# Fitting a nanobody to a helical face of beta-xylosidase

How does a binder cover exposed hydrophobic side chains while satisfying the polar and charged groups among them? That is the problem posed by this helical site on a beta-xylosidase from Actinomycetes. All structures and outcomes here are computed, and none has been confirmed by experiment.

Target, possibly one domain of the enzyme: MDRRARLWLEMSRSYHQKKDSLAALQTLQRATDISEESMRCHPLSRGIAGELVARGGRLVERDARSLATRLGLIV

Starting nanobody: QVQLQESGGGLVQAGGSLRLSCAASGQTFSINIMGWFRQAPGKEREFVALINWKLGDTYYADSVQGRFTISRDNAETTVYLQMNSLKPEDTAVYYCAAYVFSSTNPRGFYEYWGQGTQVTVSS

In silico complex, binder last:
Amino acid sequence: MDRRARLWLEMSRSYHQKKDSLAALQTLQRATDISEESMRCHPLSRGIAGELVARGGRLVERDARSLATRLGLIV
Amino acid sequence: QVQLQESGGGLVQAGGSLRLSCAASGQTFSINIMGWFRQAPGKEREFVALINWKLGDTYYADSVQGRFTISRDNAETTVYLQMNSLKPEDTAVYYCAAYVFSSTNPRGFYEYWGQGTQVTVSS
């Protein structure tokens, strides 16, 4: 996995753990822009995206669904 | 908006040390992450070190882990990069970066760059 993409994925995980859904989404979008194929294959990125769709709230819902689609999730 | 200004670059012999500074101005309270990237001639810009303001976490590229330390001034929006045990491979233009996440726009991920400061490590 591209080191830059891994960096942003790690940040996204940290924001998600702290329940900052907006920052988790924004950092995961960055990781996906750097290496979409890596993020599509990674359980952590897919897990975060799924949780953002399900529990991220109305502010992030539309963009979380778009991201989940990029990652190959059925939402 | 955020403006970034690097300083502290220069010429140093291998094994030496340098300390880079990056001062932020403008809407600095909105900065979520700051740090450093570098670009050697003919290569892509690469990640060096980042610090997360909110979470306190620091991140380093494998190539600099243990030799470089990122830190910040508690009273100002300034980040530092202490570079020890410098190698010729560290020769590059070093760019300060800052990242702002919009609190209202899920696609609001903004990045700001300084003009760069040259670091040259002679063998």
């Amino acid at each position: 996995m591209d080191r830059r993409a891994r960096l942003w994925l790690e940040m996204s995980r940290s924001y998600h753990q702290k329940k900052d859904s907006l920052a988790a989404l924004q950092t995961l979008q960055r990781a996906t822009d750097i290496s979409e194929e890596s993020m599509r294959c990674h359980p952590l990125s897919r897990g975060i995206a799924g949780e953002l769709v399900a529990r991220g709230g109305r502010l992030v819902e539309r963009d979380a669904r778009s991201l989940a689609t990029r990652l190959g999730l059925i939402v | 908006q955020v403006q970034l200004q690097e300083s502290g670059g220069g010429l140093v012999q291998a094994g030496g040390s340098l300390r880079l500074s990056c001062a932020a101005s403008g809407q600095t309270f909105s900065i979520n992450i700051m740090g450093w990237f570098r670009q050697a001639p003919g290569k892509e810009r690469e990640f060096v070190a980042l610090i997360n303001w909110k979470l306190g976490d620091t991140y380093y590229a494998d190539s600099v882990q243990g030799r470089f330390t990122i830190s910040r001034d508690n009273a100002e929006t300034t980040v530092y990069l202490q570079m020890n045990s410098l190698k010729p491979e560290d020769t590059a233009v070093y760019y300060c970066a800052a990242y702002v996440f919009s609190s209202t726009n899920p696609r609001g991920f903004y990045e700001y760059w300084g003009q760069g400061t040259q670091v040259t490590v002679s063998s």

Numbering is sequential along each chain and follows no antibody scheme. Every mutation is made in the binder, on the best design so far, called the parent sequence.

## Round 1

Problem: Consider phenylalanine 101 to threonine with serine 102 to tryptophan. Worth it?

Solution: Probably not; binding is predicted to fall sharply. In the binder's CDR3 loop, Phe101 nestles against target Tyr15, Ala23, Gln26 and Thr27, while Ser102 makes a backbone hydrogen bond to target Gln26. The variant has no reliable pose, and either mutation could be responsible.

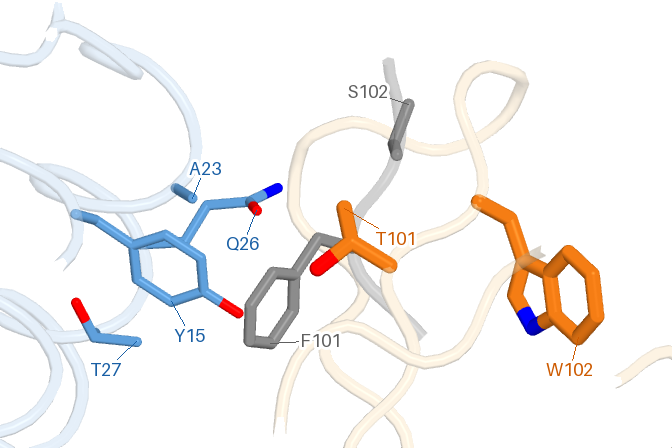
Phenylalanine 101 to threonine and serine 102 to tryptophan (old side chains gray, new orange), with target Tyr15, Ala23, Gln26 and Thr27 in blue. Only one of the repeated predictions is pictured each time, with dashes for its possible hydrogen bonds; the text follows the consensus of the predictions, so the two can differ.

## Round 2

Problem: Does asparagine 32 to leucine, with serine 102 to alanine, improve complementarity?

Solution: No, predicted binding worsens greatly. Asn32, in CDR1, only grazes target Tyr15, and alanine could in principle keep Ser102's backbone bond. These contacts do not explain why the variant cannot be placed confidently.

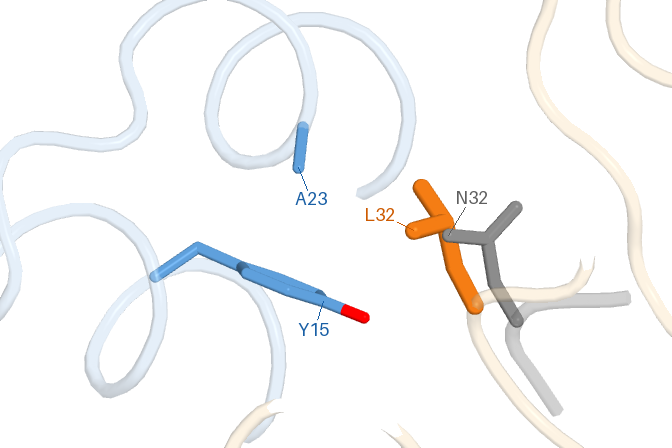
Asparagine 32 to leucine, beside target Tyr15 and Ala23.

## Round 3

Problem: If we change phenylalanine 101 to tryptophan, does binding suffer?

Solution: Yes, modelled binding suffers badly, and no dependable pose emerges. The larger ring may not fit where phenylalanine sits.

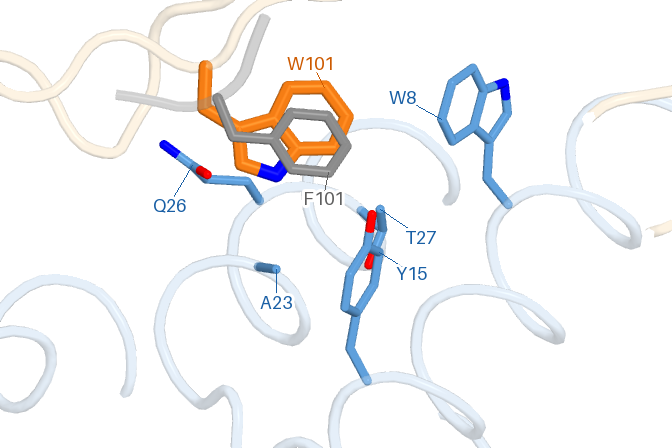
Phenylalanine 101 to tryptophan, among target Trp8, Tyr15, Ala23, Gln26 and Thr27.

## Round 4

Problem: Is phenylalanine 101 to tyrosine worth making?

Solution: Probably not; a steep fall in binding is predicted, and the pose becomes uncertain. Tyrosine adds just a hydroxyl, so this niche seems intolerant of extra bulk or polarity.

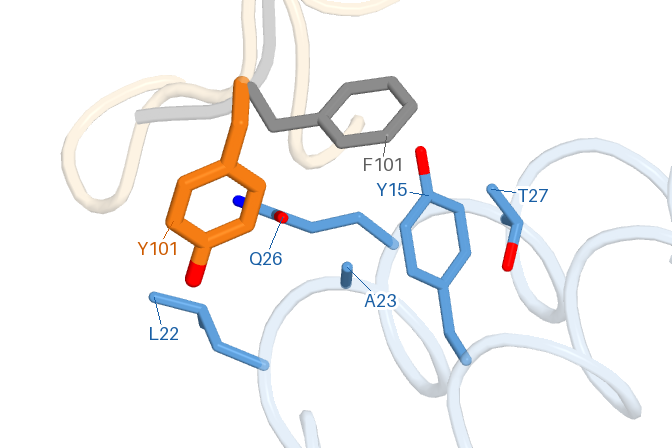
Phenylalanine 101 to tyrosine, overlaid on the parent pose, with target Tyr15, Ala23, Gln26 and Thr27.

## Round 5

Problem: Do asparagine 105 to isoleucine and arginine 107 to valine improve the fit?

Solution: No, computed binding is much weaker. CDR3 loses Asn105's backbone hydrogen bond to target Gln26 and Arg107's salt bridge to target Asp63, which valine cannot form. Binder Pro106 also leaves target Leu22, Leu59 and Asp63. The costs cannot be separated.

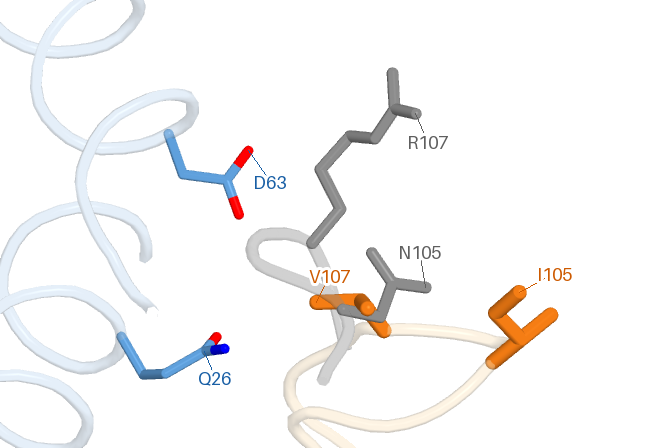
Asparagine 105 to isoleucine and arginine 107 to valine, with the parent overlaid on the new pose, near target Gln26 and Asp63.

## Round 6

Problem: Would binding suffer from glycine 108 to asparagine?

Solution: Yes, it is predicted to suffer. Position 108 keeps its backbone hydrogen bond to target Gln26, but binder Asn105 loses its own, while binder Pro106 gains contact with target Leu25. Adding a side chain probably shifts the loop.

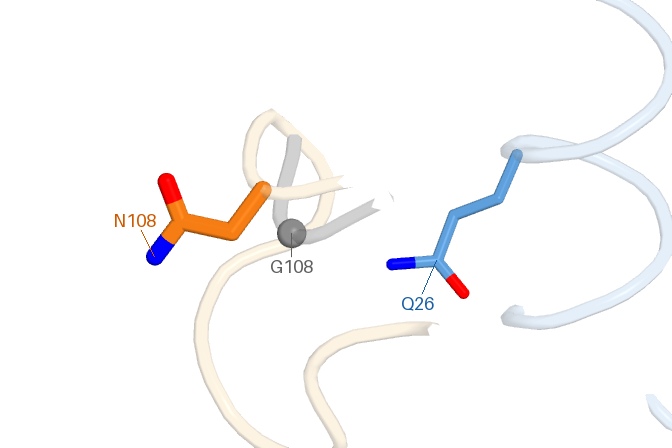
Glycine 108 to asparagine, beside target Gln26.

## Round 7

Problem: Consider asparagine 52 to leucine with asparagine 105 to threonine. Worth it?

Solution: Probably, yes. A gain in binding is predicted, and both mutations enter the parent sequence. In CDR2, Leu52 gives up a hydrogen bond to target Tyr15 but lies against both that ring and target Met11. Binder Tyr59 gains packing with target Glu10 and a hydrogen bond to target Ser14. Position 105 loses its bond to target Gln26, and binder Pro106 leaves target Leu22 and Leu59. Better hydrophobic coverage plausibly outweighs these losses, though neither mutation is tested alone.

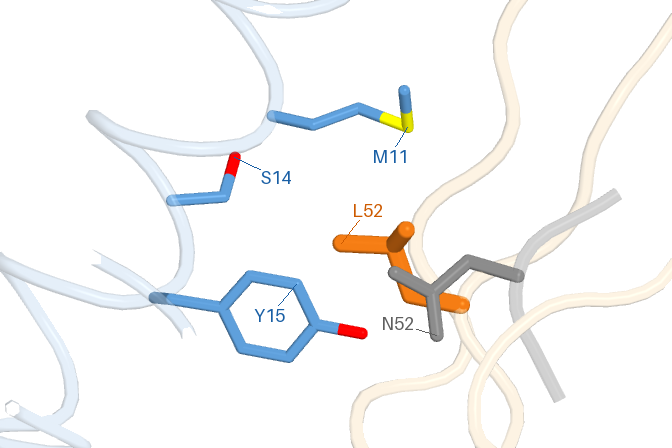
Asparagine 52 to leucine, with target Met11, Ser14 and Tyr15.

## Round 8

Problem: Does serine 103 to glycine improve complementarity?

Solution: Yes, predicted binding improves, and Gly103 joins the parent sequence. Ser103 merely brushes target Leu22 and Leu59, whereas Gly103 takes over from binder Ser102 in making a backbone hydrogen bond to target Gln26. Binder Ile33 also reaches target Tyr15. Glycine's flexibility may let CDR3 settle more comfortably.

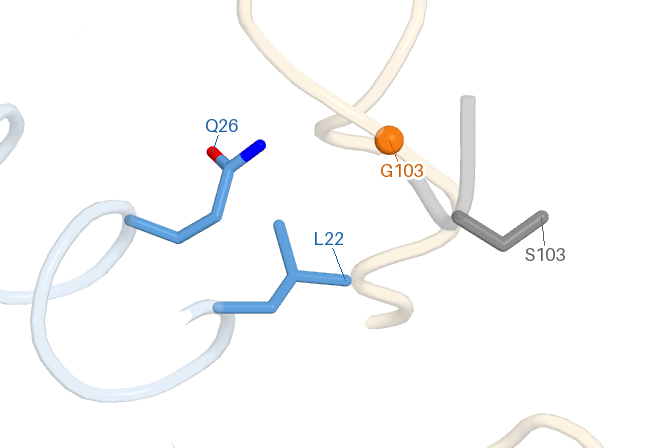
Serine 103 to glycine, near target Leu22 and Gln26.

## Round 9

Problem: If we change glycine 103 to threonine and phenylalanine 109 to tryptophan, does binding suffer?

Solution: Yes, modelled binding declines. Thr103 cedes the bond with target Gln26 back to binder Ser102. Phe109 rests against target Trp8 and Arg30, while tryptophan keeps only the arginine. Either loss may matter.

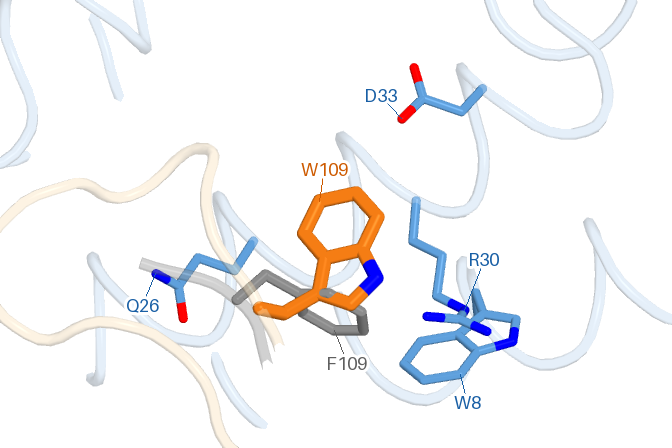
Phenylalanine 109 to tryptophan, with target Trp8, Gln26, Arg30 and Asp33.

## Round 10

Problem: Are tyrosine 99 to leucine and glycine 108 to leucine worth making?

Solution: Probably not; binding is expected to drop steeply. Leu99 still meets target Trp8, as tyrosine does, but Leu108 loses the backbone bond to target Gln26. Together with round 6, this suggests little room at 108, although Leu99 may contribute.

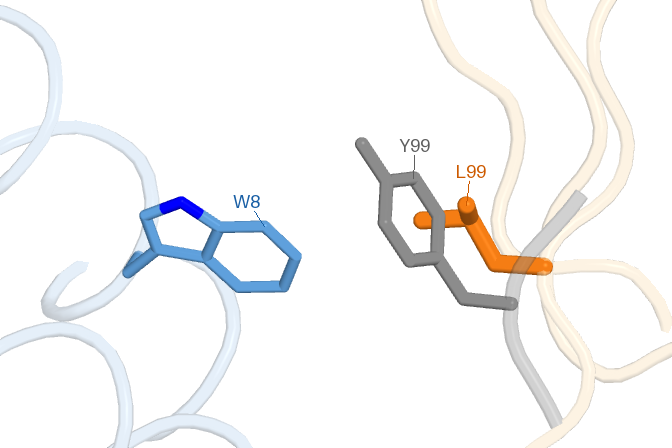
Tyrosine 99 to leucine, beside target Trp8.

## Round 11

Problem: Does threonine 105 to aspartate improve the fit?

Solution: No, computed binding is far worse. Thr105 only skims target Gln29 and Asp63, and aspartate scarcely reaches target Gln26. CDR3 contacts rearrange, and binder Ile33 leaves target Tyr15. Repulsion from target Asp63 is one possible cause.

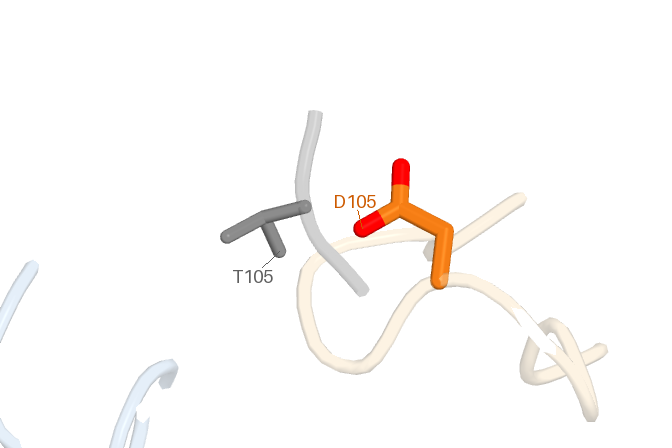
Threonine 105 to aspartate, with the parent overlaid on the new pose and no target residue close enough to draw.

## Round 12

Problem: Would binding suffer from tyrosine 59 to glutamate with phenylalanine 109 to tyrosine?

Solution: Yes, a severe loss is predicted, with no trustworthy pose. Binder Tyr59 covers target Leu7, Glu10 and Met11, and hydrogen-bonds to the target's Glu10 backbone and Ser14. Glutamate removes the ring and may repel that Glu10; the new hydroxyl at 109 could also interfere.

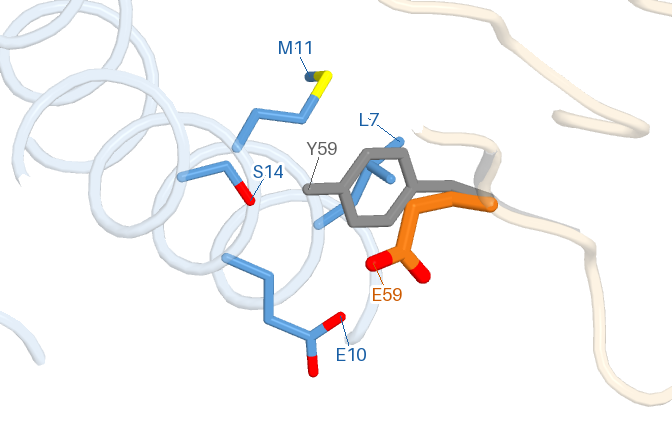
Tyrosine 59 to glutamate, overlaid on the parent pose, with target Leu7, Glu10, Met11 and Ser14.

## Round 13

Problem: Consider tyrosine 99 to arginine with serine 102 to glutamine. Worth it?

Solution: Probably not; predicted binding falls heavily, and the pose is unresolved. Ser102 now hardly contacts target Leu22, whereas Tyr99 leans on target Trp8. Trading that ring for a charge is a plausible but unisolated cause.

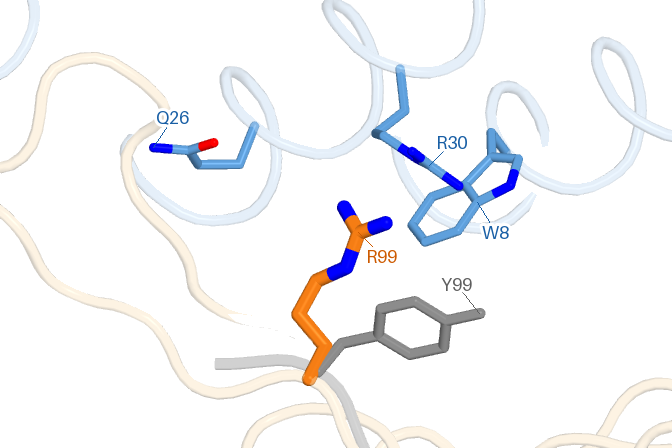
Tyrosine 99 to arginine, overlaid on the parent pose, with target Trp8, Gln26 and Arg30.

## Round 14

Problem: Does leucine 52 to valine improve complementarity?

Solution: No, modelled binding worsens greatly, leaving no convincing pose. Leucine spans target Met11 and Tyr15. Valine is shorter and branches nearer the backbone, so hydrophobicity alone appears insufficient.

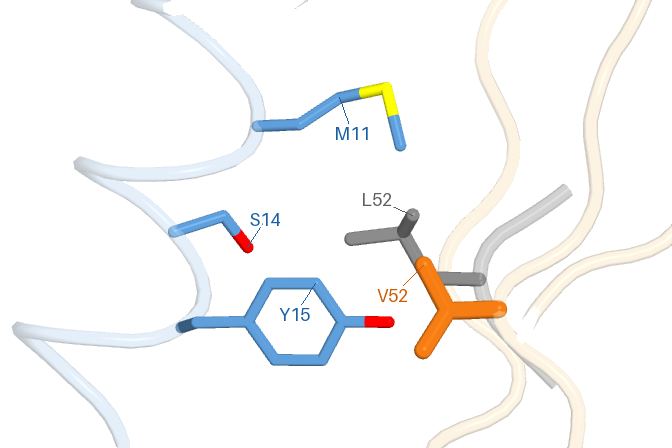
Leucine 52 to valine, with target Met11, Ser14 and Tyr15.

## Round 15

Problem: If we change isoleucine 33 to tyrosine and phenylalanine 101 to leucine, does binding suffer?

Solution: Yes, it is predicted to suffer badly, and placement becomes unreliable. Ile33 sits against target Met11 and Tyr15, where tyrosine may crowd, while leucine may underfill the space that binder Phe101 occupies. Either could account for the loss.

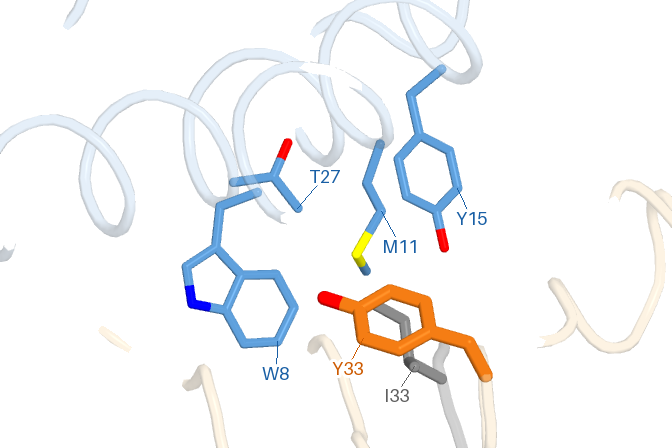
Isoleucine 33 to tyrosine, among target Trp8, Met11, Tyr15 and Thr27.

## Round 16

Problem: Are tyrosine 59 to phenylalanine and tyrosine 99 to leucine worth making?

Solution: Probably not; much weaker binding is predicted, without a settled pose. Phe59 lacks the hydroxyl for hydrogen bonding to target Glu10 and Ser14. Leu99 removes the ring beside target Trp8 and also features in round 10's loss, so both remain suspects.

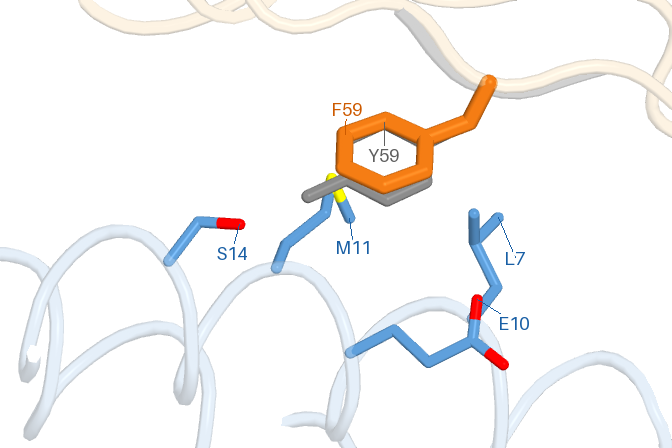
Tyrosine 59 to phenylalanine, overlaid on the parent pose, with target Leu7, Glu10, Met11 and Ser14.

## Round 17

Problem: Does serine 102 to leucine improve the fit?

Solution: No, predicted binding is essentially unchanged, so the parent sequence keeps serine. Both side chains only graze target Leu22, and binder Phe101's new contact with that residue brings no evident benefit.

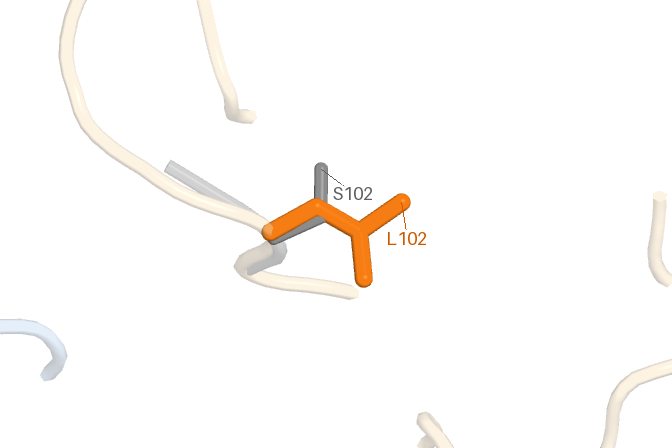
Serine 102 to leucine, with no target residue close enough to draw.

## What this target wants

The best design carries asparagine 52 to leucine, serine 103 to glycine and asparagine 105 to threonine. It has a confidently modelled interface and is predicted to bind far better than the start.

Final sequence: QVQLQESGGGLVQAGGSLRLSCAASGQTFSINIMGWFRQAPGKEREFVALILWKLGDTYYADSVQGRFTISRDNAETTVYLQMNSLKPEDTAVYYCAAYVFSGTTPRGFYEYWGQGTQVTVSS

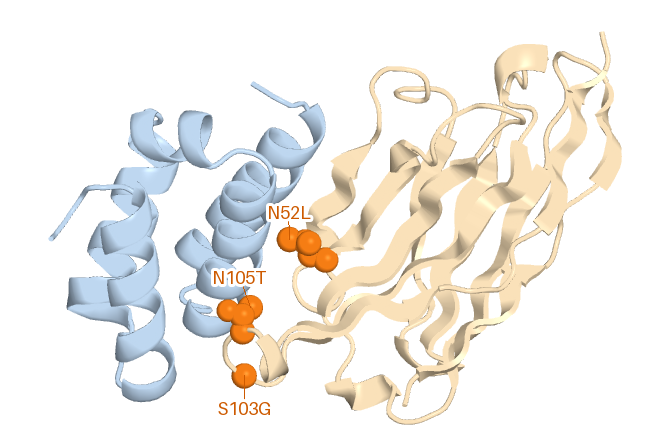
The final complex, with the target pale blue, the binder pale orange and the mutated side chains as orange spheres.

The predictions favor closely fitted hydrophobic side chains around target Met11 and Tyr15. The clearest cases are binder Phe101, where larger rings fare poorly, and Leu52, where valine does. Paired mutations suggest, less firmly, keeping binder Ile33 on that patch, Tyr59 across target Leu7 and Ser14, and the binder's Tyr99 and Phe109 rings against target Trp8.

For the polar groups, the predictions favor binder glycines at 103 and 108, making backbone hydrogen bonds to target Gln26. The final model also pairs binder Asp62 and Glu111 with target Arg3 and Arg30, respectively, though no round tests these salt bridges. Binder position 102 tolerates serine or leucine. The predictions argue against aspartate at 105, side chains on those two glycines, and any assumption that a similar residue will fit at 52 or 101.